The target was a Lachnospiraceae protein annotated as calpastatin, possibly a single domain of it.

Target sequence: MEADAMSGLQRFTDAQKMDFDTALAEIRNGRKESHWMWYIFPQLCGLGFSSMSEYYGIKDLKEAEDFLNDPYLGGNLRTISRALLELKTDDPHQVFGSPDDLKLLSCMTLFEAAEGRGGVFTKVIEKYYKGRRDQKTEKMLGRG

Its site included a loop running from Lys32 to Tyr39, a stretch from Ser50 to Tyr56, a helical patch around Ala15, Met18 and Asp19, and a corner formed by Pro99, Asp100 and Lys103. A 64-residue helical minibinder was modelled against it.

Starting binder: MMTEDERLIAALARILPVFMRKLGEPTASAVAAIDIDAFEEFSERNRGMSDDEYDAELEKFLRQ

Here is the predicted structure of the unmutated complex.
């Protein structure tokens, strides 16, 4: 299967075009209040079973790398992740509620694997999750 | 400030996954029939729930 034909990064770009600024403002205010988690903090396919989770699931490590290399999508993910680091709280439940707080960990674990350790995604995992990665994501990527 | 095209794209980010799941790939006429105002009202009414809860309510909304 050709990953680029199935990945369609445009699905993320289309979704973020209208919602990213709202998502960033909500995070800067310390609390997610509207519905954008699926395409702002995407996770690996297979972790969710709803229509949204299937459609916006990241197919594999290659698509995660392509996402980060896209100036718009990668830039947005880094920007909103840095906004999380600037909050006084370190409680992901306070910011995201359940179960979206677990989706943040899945997202950060995936993109850390794509980029390597030491960047913004590592720092979010350290701040909000005491350095614990999402074991299910690591297993699906063949790392645990 | 948002054009109608921009509103449609924003709505499709959430509506299209439901159509794709049903295997009846939406036609151009089905897309043109999307009631953007009703969708936006639905979204505002359900703003405070989790994304998983919102996803479930959206599927019910679209199946009506």
């Amino acid at each position: 299967m050709e990953a680029d034909a199935m990945s369609g990064l445009q699905r993320f770009t289309d979704a973020q075009k209208m919602d990213f600024d709202t998502a960033l403002a909500e995070i800067r205010n310390g609390r997610k209040e509207s519905h954008w988690m699926w395409y702002i903090f995407p996770q690996l396919c297979g972790l969710g079973f709803s229509s949204m989770s299937e459609y916006y699931g990241i197919k594999d490590l290659k698509e995660a790398e392509d996402f980060l290399n896209d100036p718009y999508l990668g830039g947005n993910l880094r920007t909103i992740s840095r906004a999380l680091l600037e909050l006084k709280t370190d409680d992901p439940h306070q910011v995201f509620g359940s179960p979206d707080d677990l989706k943040l960990l899945s997202c950060m674990t995936l993109f850390e694997a794509a980029e390597g350790r030491g960047g913004v995604f590592t720092k979010v995992i350290e701040k909000y999750y005491k350095g614990r990665r999402d074991q299910k994501t690591e297993k699906m990527l063949g790392r645990g | 400030m948002m054009t109608e095209d921009e509103r449609l794209i924003a709505a499709l980010a959430r509506i299209l996954p439901v159509f794709m799941r049903k295997l009846g790939e939406p036609t151009a006429s089905a897309v043109a029939a999307i009631d953007i105002d009703a969708f936006e009202e639905f979204s505002e009414r359900n703003r405070g729930m989790s994304d998983d809860e919102y996803d479930a309510e959206l599927e019910k909304f679209l199946r009506q």

Every structure and binding verdict here came from computation, not experiment. Each round made swaps in the working design, meaning the best binder so far, and was judged against it.

## Round 1: Pro17Ala

The binder with Pro17Ala was predicted to bind less avidly than the working design. Pro17, in helix 1, had rested against the target's Ser51, Met52 and Tyr55. The variant found no reliable docking position, perhaps because alanine could not reproduce the fit of the proline ring.

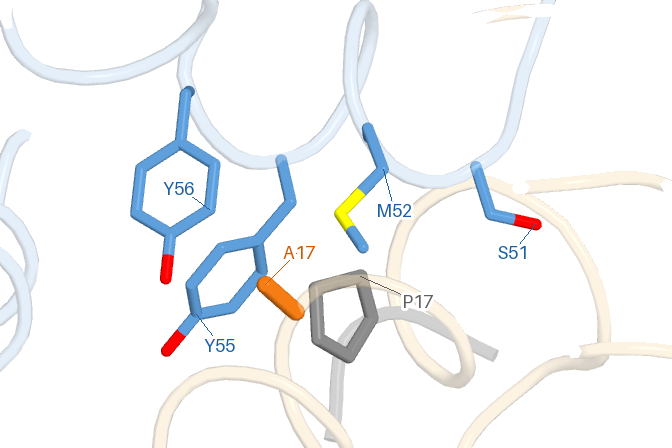
Pro17Ala overlaid on the earlier pose near target Ser51, Met52, Tyr55 and Tyr56, with the old side chain gray, the new one orange and target residues blue. Only one of the repeated predictions is pictured each time, with dashes for its possible hydrogen bonds; the discussion ignores those that don't recur across predictions.

## Round 2: Glu6Trp and Asn46Asp

Together, Glu6Trp and Asn46Asp reduced predicted engagement of the target. Glu6 in helix 1 had leaned on the target's Met18, while Asn46 in helix 3 had hydrogen-bonded through its backbone to the target's His35. The variant's placement was uncertain, and neither the added bulk nor the new charge at 46 could be blamed alone.

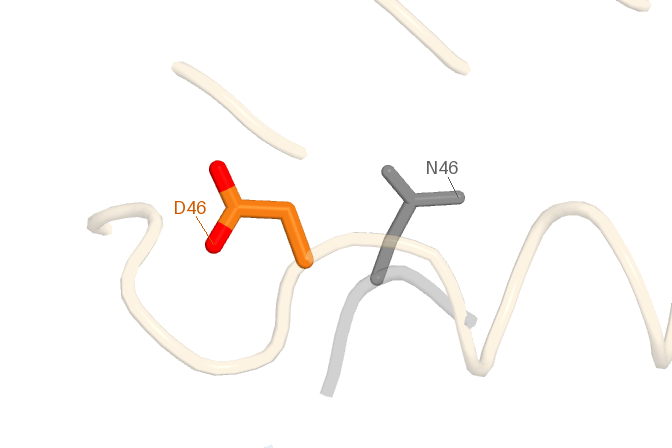
Asn46Asp, with no target residue close enough to draw.

## Round 3: Asn46Ala

Asn46Ala came out as affinity-reducing in the prediction, with no dependable bound arrangement. Alanine still had the backbone atoms that asparagine had used to reach the target's His35, so that contact did not explain the loss.

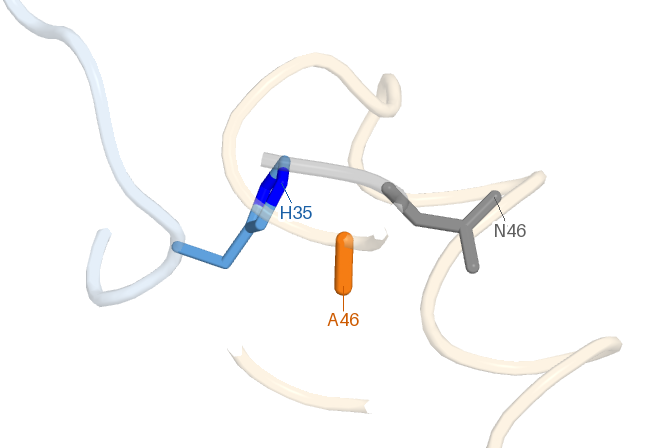
Asn46Ala overlaid on the earlier pose beside target His35.

## Round 4: Asp52Lys

Asp52Lys yielded a binder expected to grip less firmly. Asp52, in helix 4, had touched the target's Pro99 and formed a salt bridge with its Lys103, despite lying near its acidic Asp100. The variant did not dock convincingly, plausibly because lysine could not supply the negative partner for Lys103.

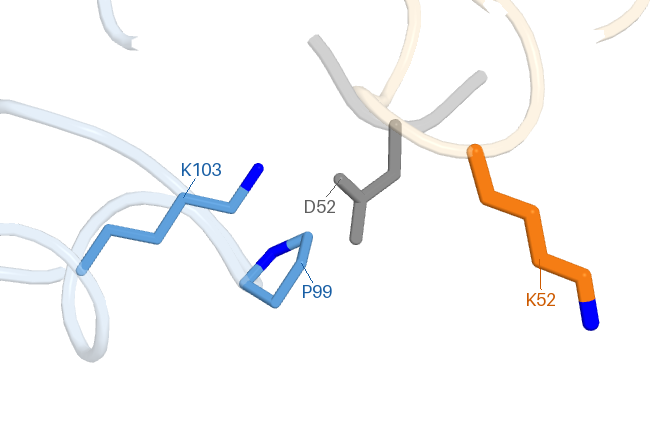
Asp52Lys overlaid on the earlier pose near target Pro99 and Lys103.

## Round 5: Asn46Leu

With Asn46Leu, predicted binding went down. Leucine offered a branched, nonpolar side chain at this helix 3 position, but the complex could not be placed with confidence. Again, the original backbone bond to the target's His35 gave no clear reason.

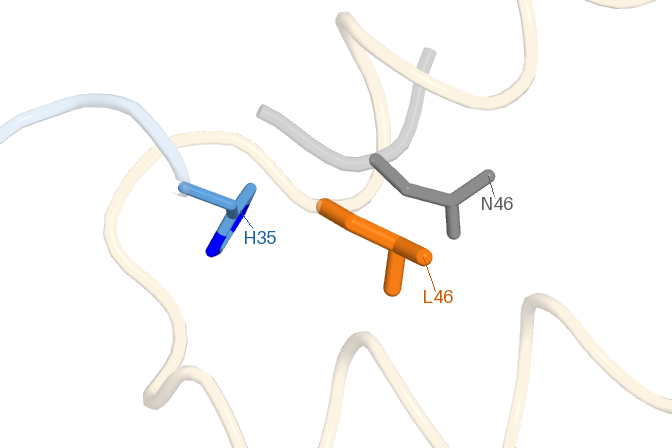
Asn46Leu beside target His35.

## Round 6: Pro17Met

Pro17Met appeared detrimental to modelled binding and left the docking unresolved. Methionine could in principle have offered more hydrophobic surface to the target's Met52 and Tyr55. With both a smaller and a longer replacement faring worse, proline's compact shape or its influence on helix 1 seemed to matter.

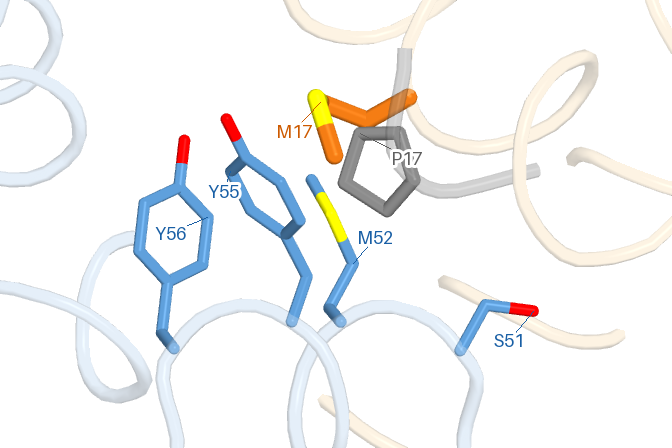
Pro17Met near target Ser51, Met52, Tyr55 and Tyr56.

## Round 7: Glu59Gln

The binder with Glu59Gln was expected to bind about as avidly as the working design. Glu59 in helix 4 had hydrogen-bonded to the target's Ser51, which glutamine only grazed. Binder Pro17 and Met20 gained packing on target Tyr56 and Tyr55, respectively, while binder Asp52 lost its contact with target Pro99. These shifts may have cancelled out, and the swap was not kept.

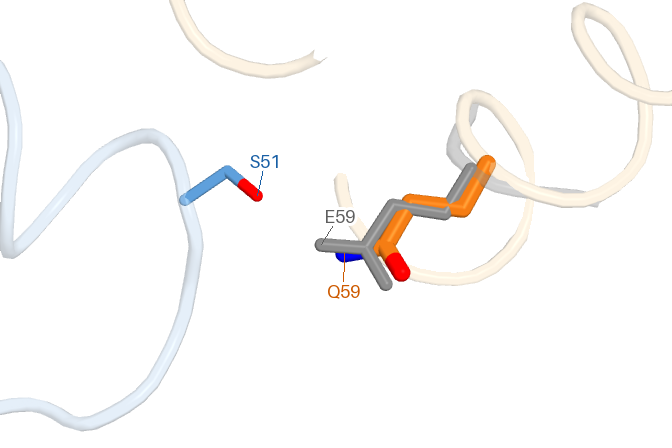
Glu59Gln beside target Ser51.

## Round 8: Val18Ser

Val18Ser lowered computed engagement, and no trustworthy pose emerged. Valine in helix 1 had only brushed the target's Ser51, so direct contact explained little. A small polar residue may have given poorer support to the helix next to the binder's Pro17.

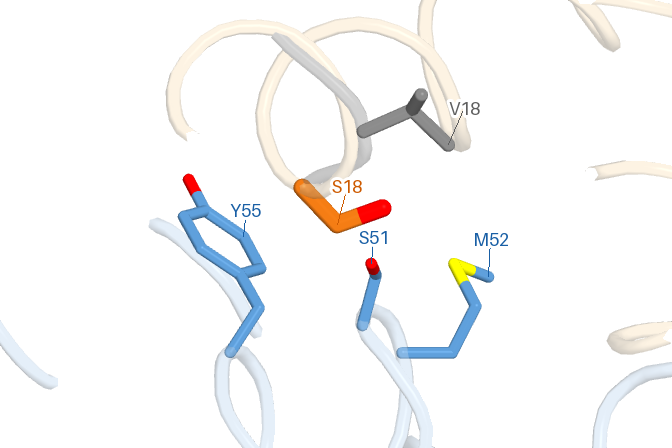
Val18Ser near target Ser51, Met52 and Tyr55.

## Round 9: Pro17Phe and Asp55Ile

The pair Pro17Phe and Asp55Ile was predicted to reduce affinity. Asp55 in helix 4 had hydrogen-bonded to the target's Ser50 and Met52 backbone, something an isoleucine side chain cannot do. Phenylalanine meanwhile put a bulky ring where proline had fitted. The variant had no settled placement, and either swap could have been responsible.

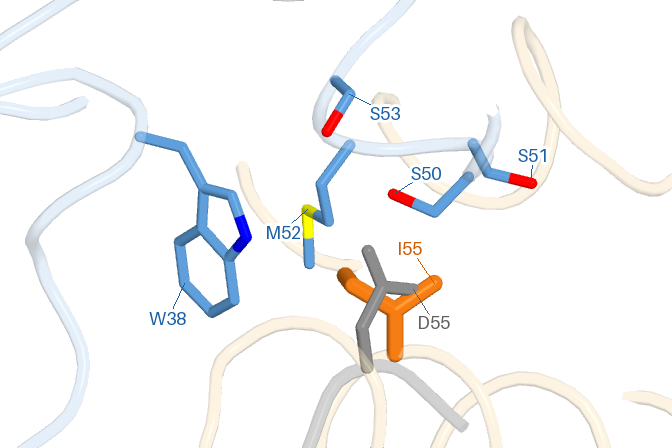
Asp55Ile overlaid on the earlier pose near target Trp38, Ser50, Ser51 and Met52.

## Round 10: Asp51Thr

Asp51Thr gave a binder with a weaker predicted grip and no reliable docking. Asp51 in helix 4 had formed a salt bridge with the target's Lys32, hydrogen-bonded to its His35 and Met37 backbone, and nestled against its Trp38 and Asp100. Neutral, branched threonine probably could not serve so many partners, even though it removed a like-charge clash with Asp100.

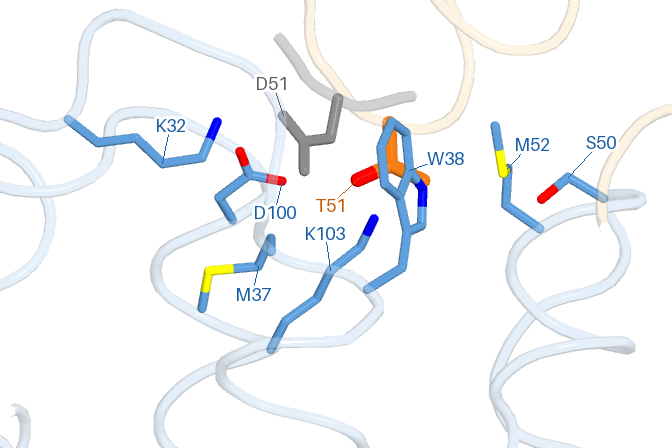
Asp51Thr overlaid on the earlier pose near target Lys32, Met37, Trp38 and Asp100.

## Round 11: Asp52Ile

Modelled binding fell with Asp52Ile, and the binder's position became uncertain. Isoleucine might have suited the target's Pro99, but like lysine it could not pair with the target's Lys103. Both results suggested that the negative charge was valuable here.

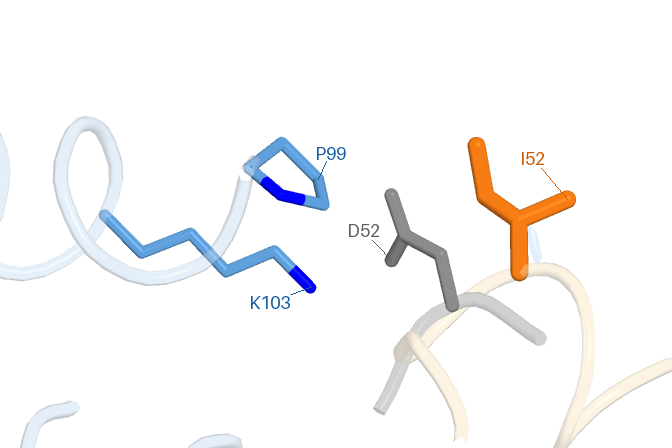
Asp52Ile overlaid on the earlier pose near target Pro99 and Lys103.

## Round 12: Asn46Met

Asn46Met appeared beneficial to predicted binding and entered the working design. Methionine kept the backbone hydrogen bond to the target's His35. In helix 1, binder Val18 gained packing on target Met52, while Glu6, Ala10 and Ala13 lost theirs on target Met18 and Ala15. These contacts did not explain why methionine helped where alanine and leucine had not, and hydrophobicity alone could not account for it.

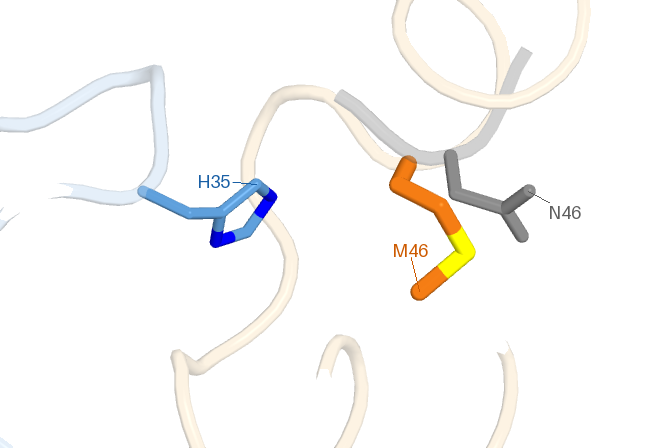
Asn46Met beside target His35.

## Round 13: Arg14Gln

The binder with Arg14Gln was predicted to bind more avidly and became the working design. Arg14 in helix 1 had formed a salt bridge with the target's Asp19. Glutamine instead hydrogen-bonded to the target's His35 backbone and Tyr39 and lay against its Met52.

Binder Ala10 and Ala13 regained their packing, and Ala13's backbone bonded to target Tyr56, although Val18 lost its contact with target Met52. The shorter amide seemingly let helix 1 sit better.

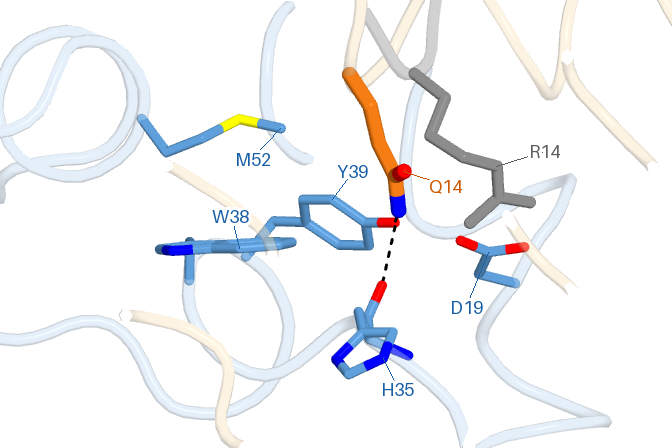
Arg14Gln near target Asp19, His35, Trp38, Tyr39 and Met52.

## Round 14: Asp55Glu

Asp55Glu improved predicted engagement and was carried forward. Aspartate had been hydrogen-bonding to the target's Trp38 and Ser50 and packing against both, as well as its Met52. Glutamate gave up Trp38 but kept the Ser50 bond and Met52 packing, and added bonds to the backbone of target Ser51 and Met52. The extra methylene probably brought the carboxylate within better reach of those backbone NH groups.

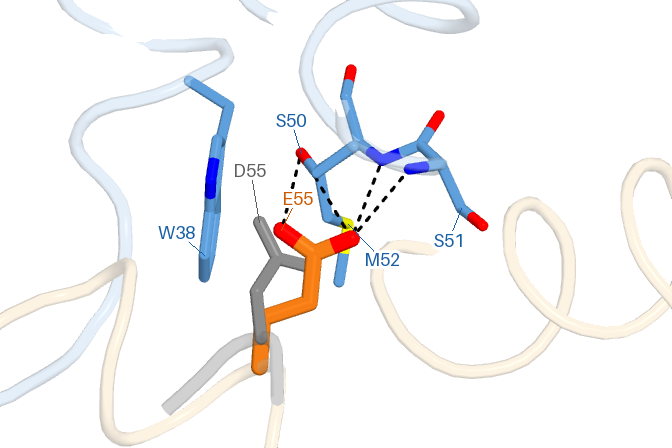
Asp55Glu near target Trp38, Ser50, Ser51 and Met52.

## Round 15: Glu55Pro

Glu55Pro registered as strongly affinity-reducing in the model, with no credible bound pose. Proline had no carboxylate for the hydrogen bonds to target Ser50, Ser51 and Met52, and it may also have distorted helix 4. Glutamate stayed.

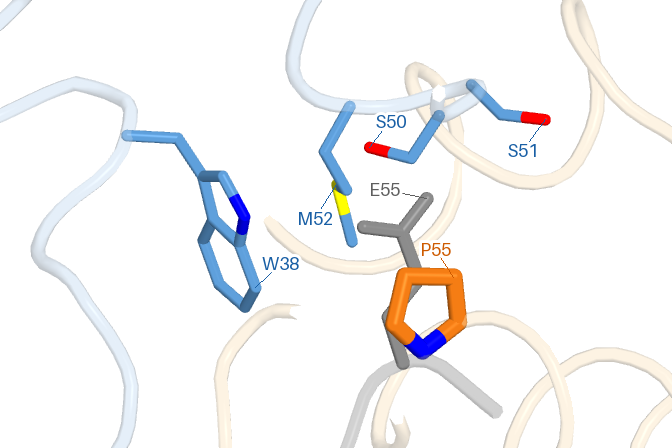
Glu55Pro overlaid on the earlier pose near target Trp38, Ser50, Ser51 and Met52.

## Round 16: Ala11Met and Ser43Gln

Ala11Met with Ser43Gln yielded a binder expected to grip more firmly, and both swaps were kept. Neither position, in helices 1 and 3 respectively, touched the target consistently before or after. Binder Leu16 gained packing on target Tyr55, while binder Arg47 lost its salt bridge to target Glu33. The benefit was presumably indirect and could not be assigned to either swap alone.

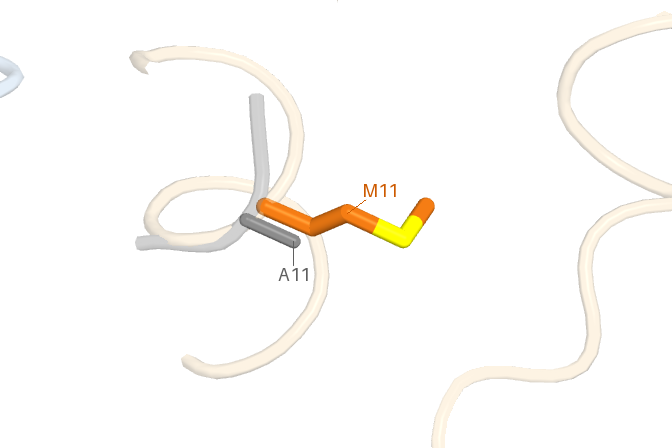
Ala11Met, with no target residue close enough to draw.

## Round 17: Gln14Leu

With Gln14Leu, predicted binding dropped sharply, and the variant could not be docked reliably. Leucine was similar in size to glutamine but could not make its hydrogen bonds to the target's His35 backbone and Tyr39. Together with the arginine result, this pointed to a need for a polar group of the right reach.

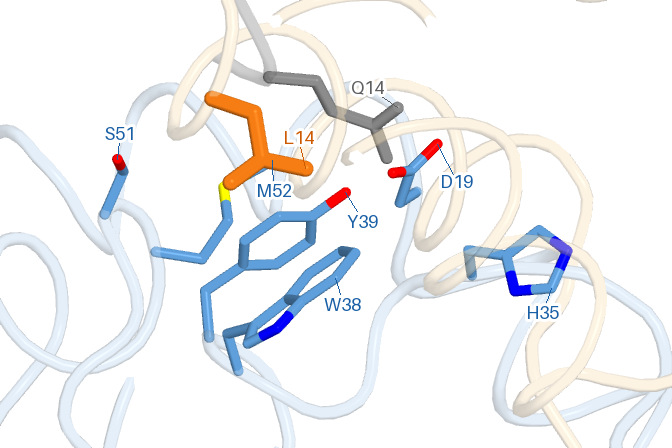
Gln14Leu overlaid on the earlier pose near target His35, Tyr39 and Met52.

## Round 18: Asp37Glu

Asp37Glu appeared inconsequential for modelled binding and was not adopted. Neither acid made lasting contact with the target from this helix 3 position, so little effect from an extra methylene was unsurprising.

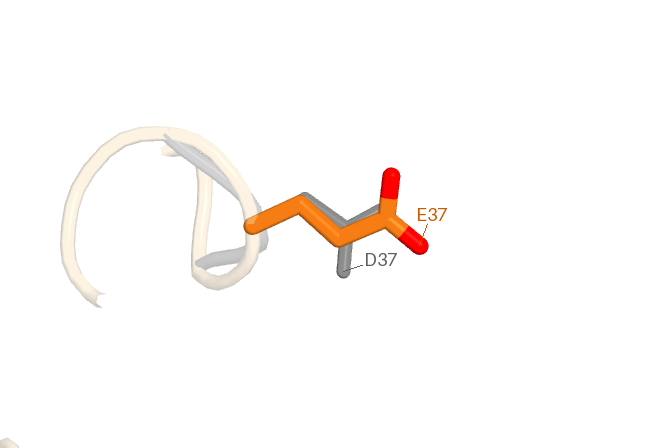
Asp37Glu, with no target residue close enough to draw.

## Round 19: Thr27Leu

The binder with Thr27Leu was expected to bind less avidly, so threonine stayed. Neither residue at this loop position held a steady contact with the target, but binder Arg21 lost its packing on target Glu54. Changing the loop may have shifted the neighbouring helix 1, though the link was uncertain.

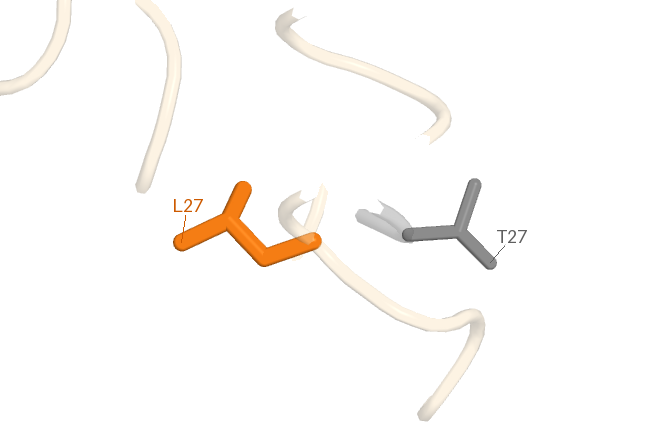
Thr27Leu, with no target residue close enough to draw.

## The final design

The best binder came from round 16 and carried Ala11Met, Arg14Gln, Ser43Gln, Asn46Met and Asp55Glu. It was predicted to bind far better than the starting design, with a confidently modelled interface.

Final binder: MMTEDERLIAMLAQILPVFMRKLGEPTASAVAAIDIDAFEEFQERMRGMSDDEYEAELEKFLRQ

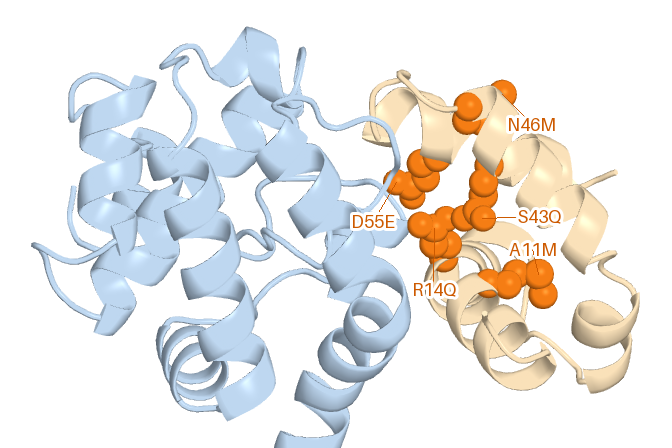
The final complex, with the target pale blue, the binder pale orange and side chains that differ from the start shown as orange spheres.

## What the target wanted from a binder

In helix 1, the predictions favored a neutral amide at 14 for hydrogen bonds to the target's His35 backbone and Tyr39, and compact proline at 17 against its Ser51, Met52 and Tyr55. Binder Leu16 and Met20 added nonpolar packing on that tyrosine, Arg21 paired with target Glu54, and valine was preferred to serine at 18.

In helix 4, they favored three acids: Asp51 for the target's Lys32 and His35, Asp52 for its Lys103, and the longer Glu55 for its Ser50 to Met52 stretch. Binder Tyr54 supplied an aromatic surface against target His35 and Trp38. Between helices 3 and 4, the binder's backbone bonded to target Glu33 and His35, and Arg47 paired with target Glu26. Methionine was the best residue tried at 46, for unclear reasons, and Met11 and Gln43 were supported only as a pair.

The predictions argued against replacing Pro17, removing the acid at 51, 52 or 55, or putting leucine at 14, 27 or 46. Conservative swaps at 37 and 59 made little predicted difference.